# Reading a minibinder's interface with a short-chain dehydrogenase

A tryptophan sits in a loop of this target, surrounded by side chains from the binder's strands and first helix. The target is a short-chain dehydrogenase/reductase (SDR) from Pseudomonadota, and its partner is a 91-residue minibinder.

Target sequence: MGPGNGRAFAQRFVAGGYQVALCARRQEIVEAEAKALGEAAAGYVVDATDDRSMEDCFRAIEREQGPIDTLIYNAGNAKWGTIDDIAPAELLPGFDVNVAGLVRATQSVLPGMRARGTGNIIVVGAGAALRGRPATLGFAAAKAAQRSAAQSLARQLGPEGIHVALLILDGVIDIETTMARMSDKPKEFFLAAAGIADAAFTLTEQDKQAWTFELDLRPYVENW

Starting binder: KQVVIIASSMQVHEYGDLYLIVVDVKGEDLAAVVDVDHPGELKIEDALEKIEDLLDDPDYDEEELEKLIEEFEKLYEQYEKEKKEEEEKKQ

Predicted starting complex, target first:
Amino acid sequence: MGPGNGRAFAQRFVAGGYQVALCARRQEIVEAEAKALGEAAAGYVVDATDDRSMEDCFRAIEREQGPIDTLIYNAGNAKWGTIDDIAPAELLPGFDVNVAGLVRATQSVLPGMRARGTGNIIVVGAGAALRGRPATLGFAAAKAAQRSAAQSLARQLGPEGIHVALLILDGVIDIETTMARMSDKPKEFFLAAAGIADAAFTLTEQDKQAWTFELDLRPYVENW
Amino acid sequence: KQVVIIASSMQVHEYGDLYLIVVDVKGEDLAAVVDVDHPGELKIEDALEKIEDLLDDPDYDEEELEKLIEEFEKLYEQYEKEKKEEEEKKQ
């Protein structure tokens, strides 16, 4: 994602010496974001719900940029409403993006990571994975399924030398427009996108004998 | 070393009953902070989805985008006004 977390991840990893492939649905967005980051970044178009799109995207990245050390899966969508609002079919797009898309991306990076015996897969989750509410029926179901899928991946791939970790984000991110809409809140109310990115980078450097699987990130003043 | 970052144009984050919905519009963020239990939330979500749907068309009409953004802003202002009035009644 260009705004918020996606940009912060990209900035942090460029600063950490990485080449960055930014992948999203719209070409103008990924091109602009990559240009802003300079020569260390390149943009690619991907539809996380499309098998061929995912395959073509990763094939192009590996051909043009080389082996992939780390995957950050920061895609998601949701549909809100209570049991009185939601039609059953409205649950399916969320599952496709949050869960099937994670599987598609993992399948794309896995052959190379296995060949090298190393890699990182970081899944961006939400507090809804841990707690359902009446009006978050669809979103919470999709995120809970994503968390469960991340556990399965970690348990299988960890012994192969591939670190799978889940970041649970619980807070209002400090995006400029968000802070403007909540101008009555002090700075410490917000969850810092830069801090999330630092945490993700730190996960890629952990000793194999002390890997994190699940990390909750929240602003320190939060009552939760 | 290389990192691949896969993102979506709409992001959702939560904090208690508050939900942050962010849509990337040509490199600028369009955001709403809504209480999911408030009846007006669904109209805000629908307005943001219309904007995202329009942007998926590579030949989208710029004037239509501006109209959808203006409609979203009007709905969000009305939502915020209703929330403020409800909070004042509780006090």

That tryptophan is Trp80. Elsewhere, the binder's first strand slots between two target strands, pairing with Gln19 to Cys23 on one side and Thr70 to Asn74 on the other. Its remaining strands meet the target's stretch from Gly171 to Met182.

Each round applies script-chosen edits to the incumbent, the best binder so far. All structures are computer models, and their binding effects are predicted rather than measured.

## Around the target's Trp80 and Arg26

Round 1 flags Val36 to Trp as probably neutral for predicted affinity. In a binder loop, valine touches target Trp80, Ala135 and Thr136. The indole keeps Ala135 but exchanges the others for Arg133 and Pro134, apparently an even trade. The starting design stays.

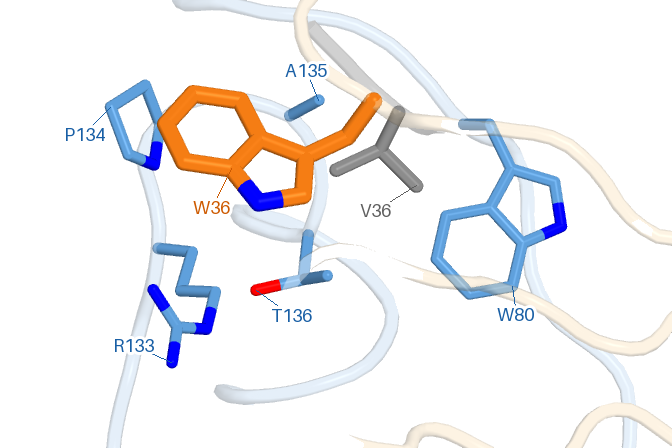
Val36 to Trp near target Trp80, Arg133 and Ala135, with the old side chain gray, the new one orange and target residues blue. The close-ups each come from a single predicted structure, whose polar contacts are dashed; the text follows the consensus of the predictions, so the two can differ.

Looking at round 2, Ala7 to Ser with Glu41 to Phe, the predicted binding verdict is favorable. In the first strand, serine keeps the backbone pairing with target Cys23 and trades a Met1 contact for a hydrogen bond to Asn74. In the first helix, phenylalanine lies against target Trp80 as glutamate did, but offers an aromatic face. Either edit could be responsible, and both carry forward.

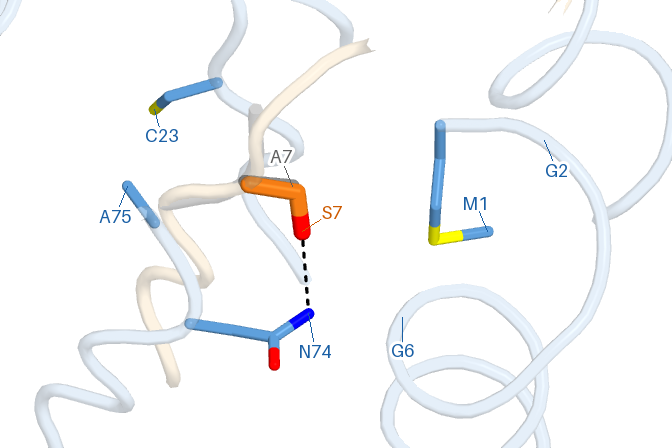
Ala7 to Ser among target Met1, Cys23 and Asn74.

Round 3 checks Glu52 to Asn, and predicted affinity goes up. The glutamate, in the first helix, has no consistent partner, whereas asparagine hydrogen-bonds to target Arg26 through both side chain and backbone. Binder Ser9 also gains a bond to that arginine. This small polar network plausibly explains the gain, and the edit joins the incumbent.

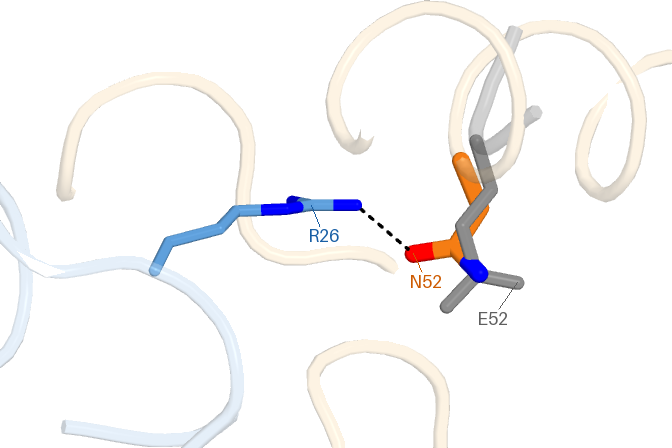
Glu52 to Asn beside target Arg26.

## The strands and the first helix

Introducing Val3 to Tyr and Asp29 to Met in round 4 lowers predicted affinity. Tyrosine keeps the first-strand valine's contacts, including target Phe13, Tyr18 and Ile72, and adds Phe9. Methionine, in the fourth strand, adds target Pro3. Meanwhile, binder Ile5 loses target Ala10. Crowding by the ring or removal of the aspartate's charge may outweigh the extra packing, and neither edit is kept.

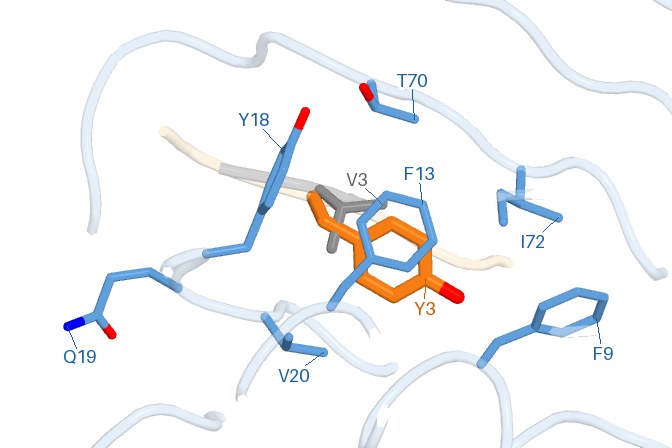
Val3 to Tyr among target Phe9, Phe13, Tyr18 and Ile72.

If round 5's Gln11 to Ser and Leu55 to Phe are tested together, they should come out behind the incumbent. The second-strand glutamine rests on target Pro3 and bonds to the backbone of Asn74, while serine only grazes Pro3. Phenylalanine keeps leucine's contact with target Arg26, but binder Ser9 and Asp56 lose their polar links to it. Either disruption could account for the drop.

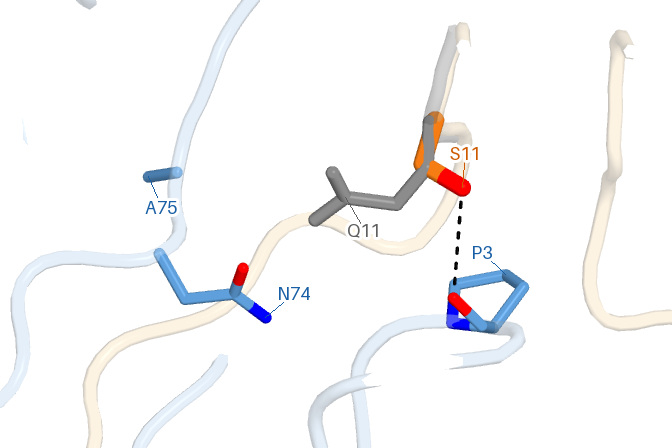
Gln11 to Ser near target Pro3, Asn74 and Ala75.

Round 6 flags Lys26 to Phe with Glu45 to Leu as making little difference to predicted affinity. Binder loop position 26 only brushes target Ile29 with either side chain, and helix position 45 lies against target Trp80 before and after. Extra hydrophobicity seems to buy little here, so the incumbent stands.

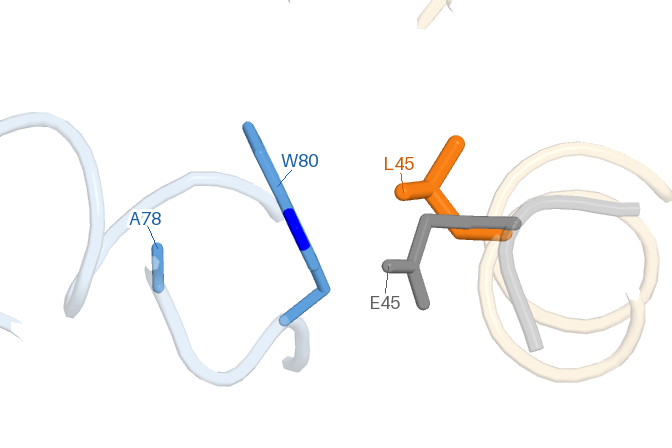
Glu45 to Leu beside target Ala78 and Trp80.

## The target's Ile173 loop

For Leu20 to Gln in round 7, the computed binding verdict is favorable. Leucine, in the third strand, nestles against target Val172, Ile173 and Thr178. Glutamine keeps the Val172 and Ile173 packing while hydrogen-bonding to Thr178 and the Ile173 backbone. Its amide probably helps by satisfying polar groups beside a greasy patch. The edit carries forward.

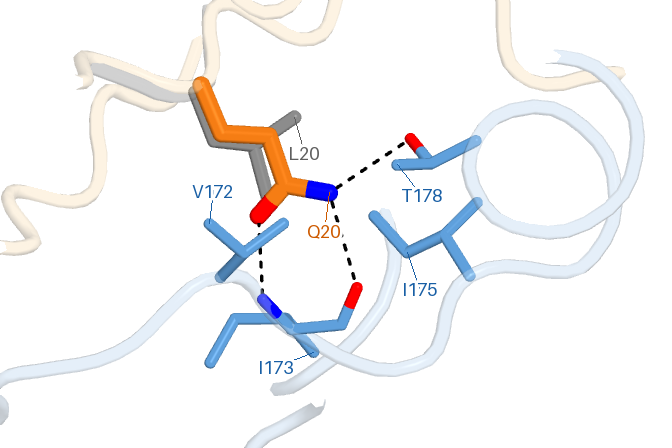
Leu20 to Gln against target Val172, Ile173 and Thr178.

## The shared sheet

Round 8 checks Val3 to Met with Val4 to Trp, and predicted affinity stays flat. Methionine meets the same partners as valine. On the strand's other face, tryptophan retains target Phe58, Ile61, Ile68 and Leu71 and extends to others, including Met54 and Val109. The pocket seems to accept bulk without rewarding it, and both valines stay.

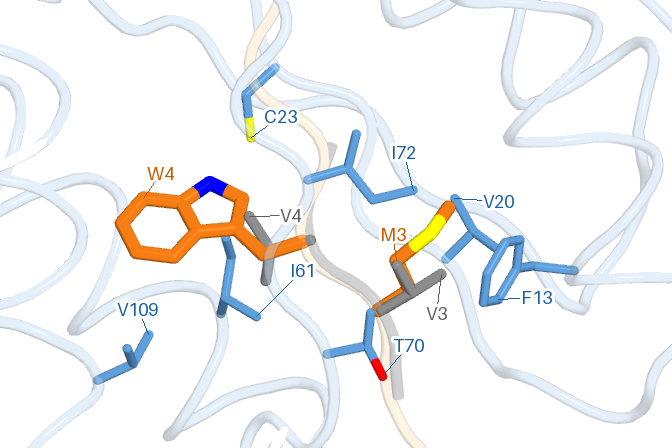
Val3 to Met and Val4 to Trp among target Phe13, Ile61, Ile72 and Val109.

Introducing Gln2 to Asn in round 9 preserves predicted affinity. The shorter amide still bonds to the backbone of target Gly66 and Pro67, and the strand still pairs with Asp69 and Thr70. It appears to do the same job, so glutamine remains.

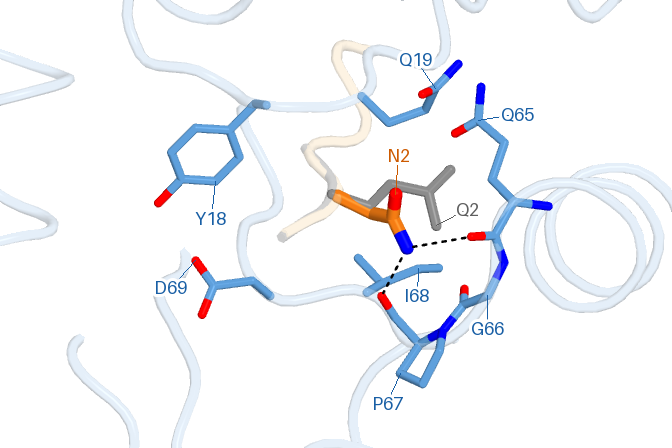
Gln2 to Asn beside target Gln65, Gly66 and Pro67.

If round 10's Val3 to Ala is tested, it should finish level with the incumbent. Alanine gives up target Val20, Thr70 and Ile72 but keeps Phe13, Tyr18 and the backbone pairing with Gln19 and Ala21. That pairing may matter more than filling the pocket. The edit is set aside.

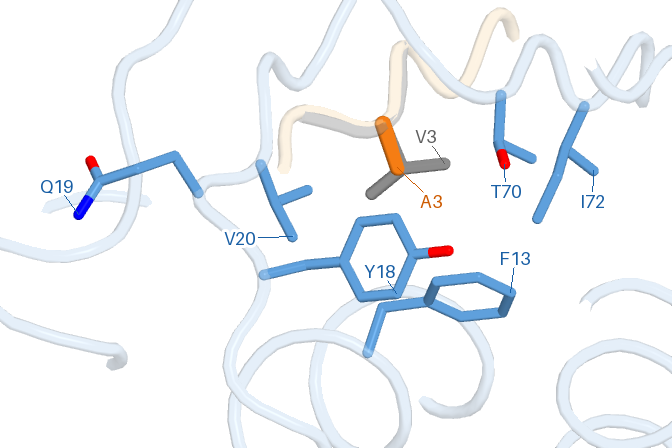
Val3 to Ala among target Phe13, Tyr18, Val20 and Ile72.

## The sheet's end and the flanking arginines

Round 11 flags Gln2 to Gly with Glu73 to His as likely neutral for modelled affinity. Glycine retains only the backbone bonds to target Asp69 and Thr70. In the second helix, histidine reduces a salt bridge with target Arg181 to a glancing touch. Neither original side chain looks essential, though both stay.

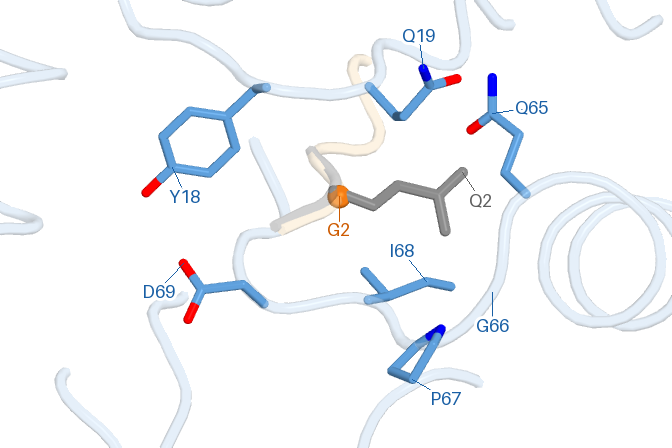
Gln2 to Gly near target Gln65, Pro67 and Asp69.

Looking at Tyr76 to Leu in round 12, the predicted binding verdict is neutral. Both side chains lean from the second helix onto target Arg181, suggesting that this contact needs no aromatic ring. The incumbent is unchanged.

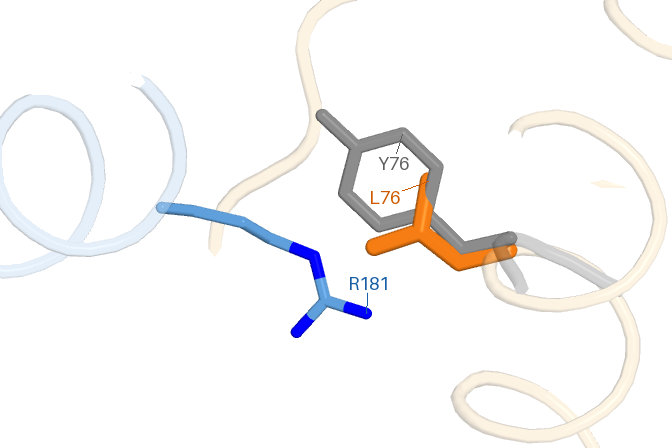
Tyr76 to Leu against target Arg181.

Round 13 checks Leu55 to Met, and computed affinity holds steady. In this incumbent, leucine only skims target Arg26, while the flexible methionine settles against it. The closer contact brings no clear benefit, so leucine stays.

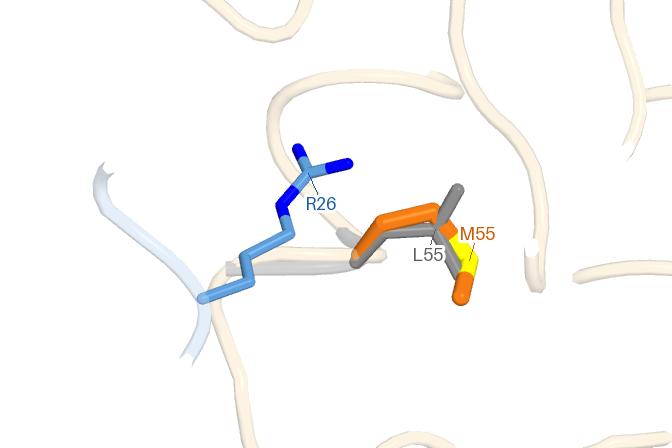
Leu55 to Met beside target Arg26.

## The first two strands and the adjoining loop

Introducing Gln2 to Phe and Tyr15 to Met in round 14 leaves predicted affinity about the same. Phenylalanine exchanges side-chain hydrogen bonds for wider packing, including target Val20, Ala21 and Ile61. In the second strand, methionine keeps tyrosine's contacts with target Gly171, Val172, Phe189 and Glu222 but loses Pro219. Both seem adequate substitutes, and neither is adopted.

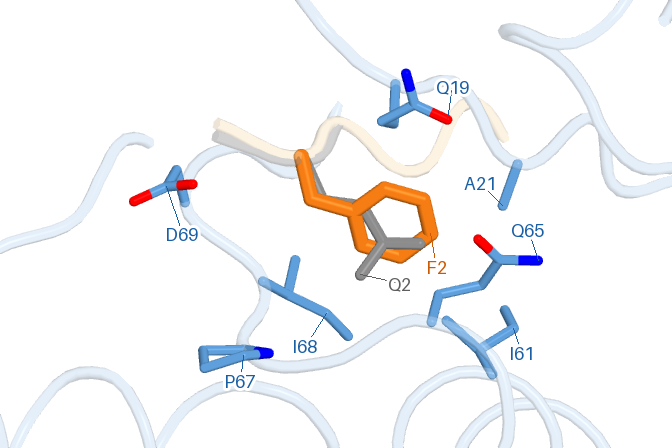
Gln2 to Phe among target Gln19, Ala21, Ile61 and Gln65.

If round 15's Val4 to His and Glu14 to Ile are tested together, they should trail the incumbent. Histidine puts a polar ring in a hydrophobic pocket, gaining target Cys23 but losing Phe58. Since tryptophan is tolerated there, polarity is a likelier problem than size. Isoleucine reaches target Phe139 but gives up glutamate's packing on Gly127 and Ala128 and its bond to the Ala128 backbone. Either edit could be costly.

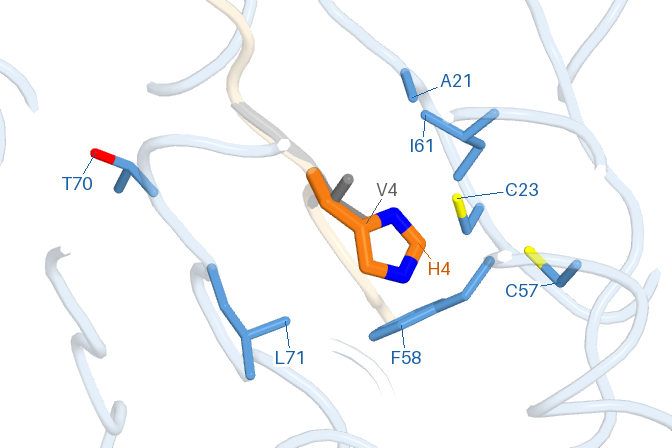
Val4 to His among target Cys23, Phe58, Ile61 and Leu71.

Round 16 flags Asp17 to Ser as a probable draw in predicted affinity. This binder loop residue loses its salt bridge to target Arg133, while binder Val36 picks up target Ala135 and Thr136. The bridge may be worth little, or the new packing may offset it. Aspartate stays.

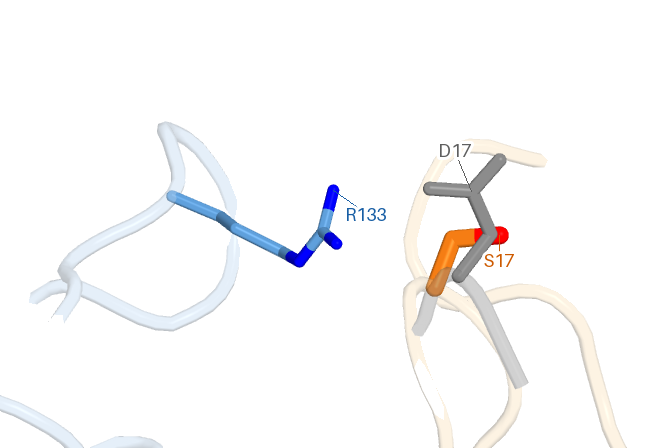
Asp17 to Ser near target Arg133.

For Gln2 to Val with Ser7 to Gln in round 17, the modelled binding verdict is neutral. Valine rests against target Gly66 and Pro67 instead of bonding to them. The new glutamine trades serine's hydrogen bond with target Asn74 for one to the Gly6 backbone, keeping another to Gly2. The exchanges appear to balance, and the incumbent holds.

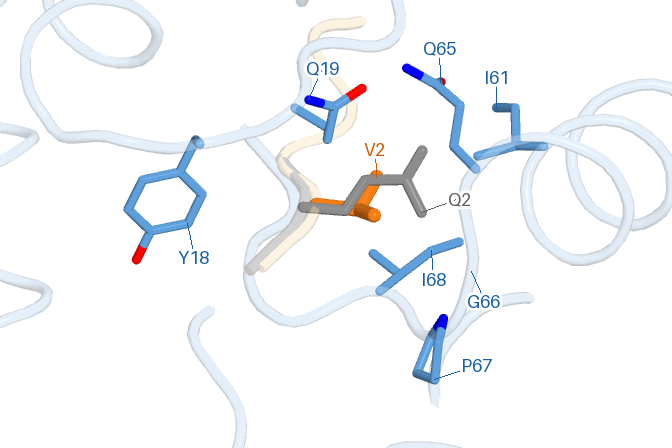
Gln2 to Val beside target Gln65, Gly66, Pro67 and Ile68.

Round 18 checks Tyr15 to Pro, and predicted affinity falls sharply. Proline still touches target Gly171 and Val172 but loses Phe189, Pro219 and Glu222, and neighboring binder Glu14 loses its backbone bond to target Gly171. Proline lacks a backbone NH and fits strands poorly. Because methionine is tolerated here, backbone distortion and lost reach are likelier causes than lost aromaticity. Tyrosine stays.

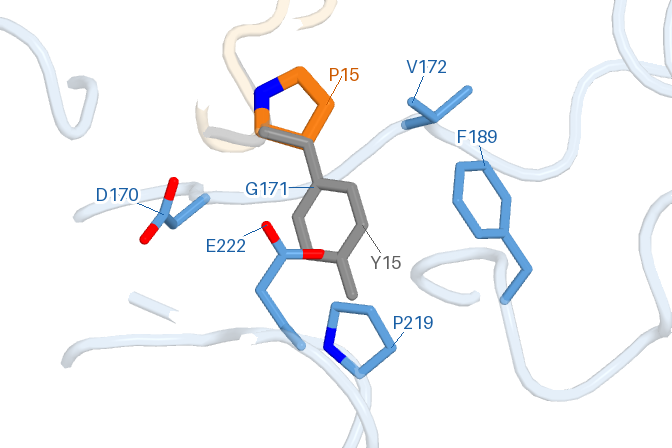
Tyr15 to Pro among target Gly171, Val172, Phe189 and Glu222.

## The whole interface

The best design of the series carries Ala7 to Ser, Leu20 to Gln, Glu41 to Phe and Glu52 to Asn. Its predicted binding ranks far above the start's, and its interface is modelled with confidence.

Final binder: KQVVIISSSMQVHEYGDLYQIVVDVKGEDLAAVVDVDHPGFLKIEDALEKINDLLDDPDYDEEELEKLIEEFEKLYEQYEKEKKEEEEKKQ

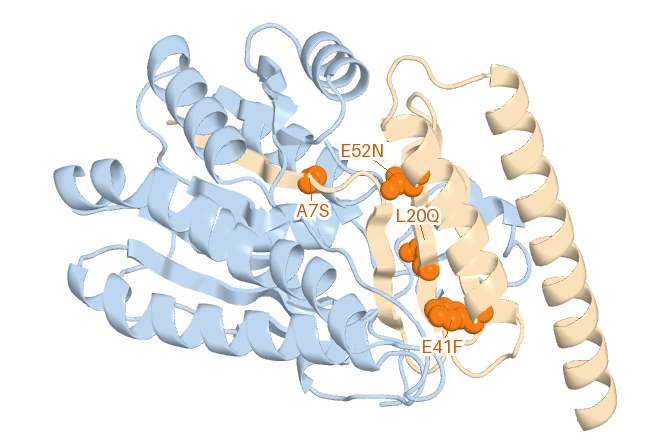
The final complex, with the target pale blue, the binder pale orange and side chains that differ from the start as orange spheres.

The predictions favor a binder whose first strand completes the target's sheet, with hydrophobic side chains at positions 3 to 6. Position 2 accepts varied side chains while its backbone stays paired. In the second strand, position 15 suits a side chain long enough to reach target Phe189, such as tyrosine or methionine.

Around that core, the models favor neutral amides that find hydrogen-bond partners: binder Gln20 at target Ile173 and Thr178, and binder Asn52 at target Arg26. Binder Ser7 and Phe41, facing target Asn74 and Trp80, are supported only as a pair.

Above all, the predictions argue against proline at binder position 15. With less certainty about which edit is responsible, they also disfavor Tyr3 with Met29, Ser11 with Phe55, and His4 with Ile14. They give little reward for added bulk alone, favoring intact strand pairing and well-placed polar groups.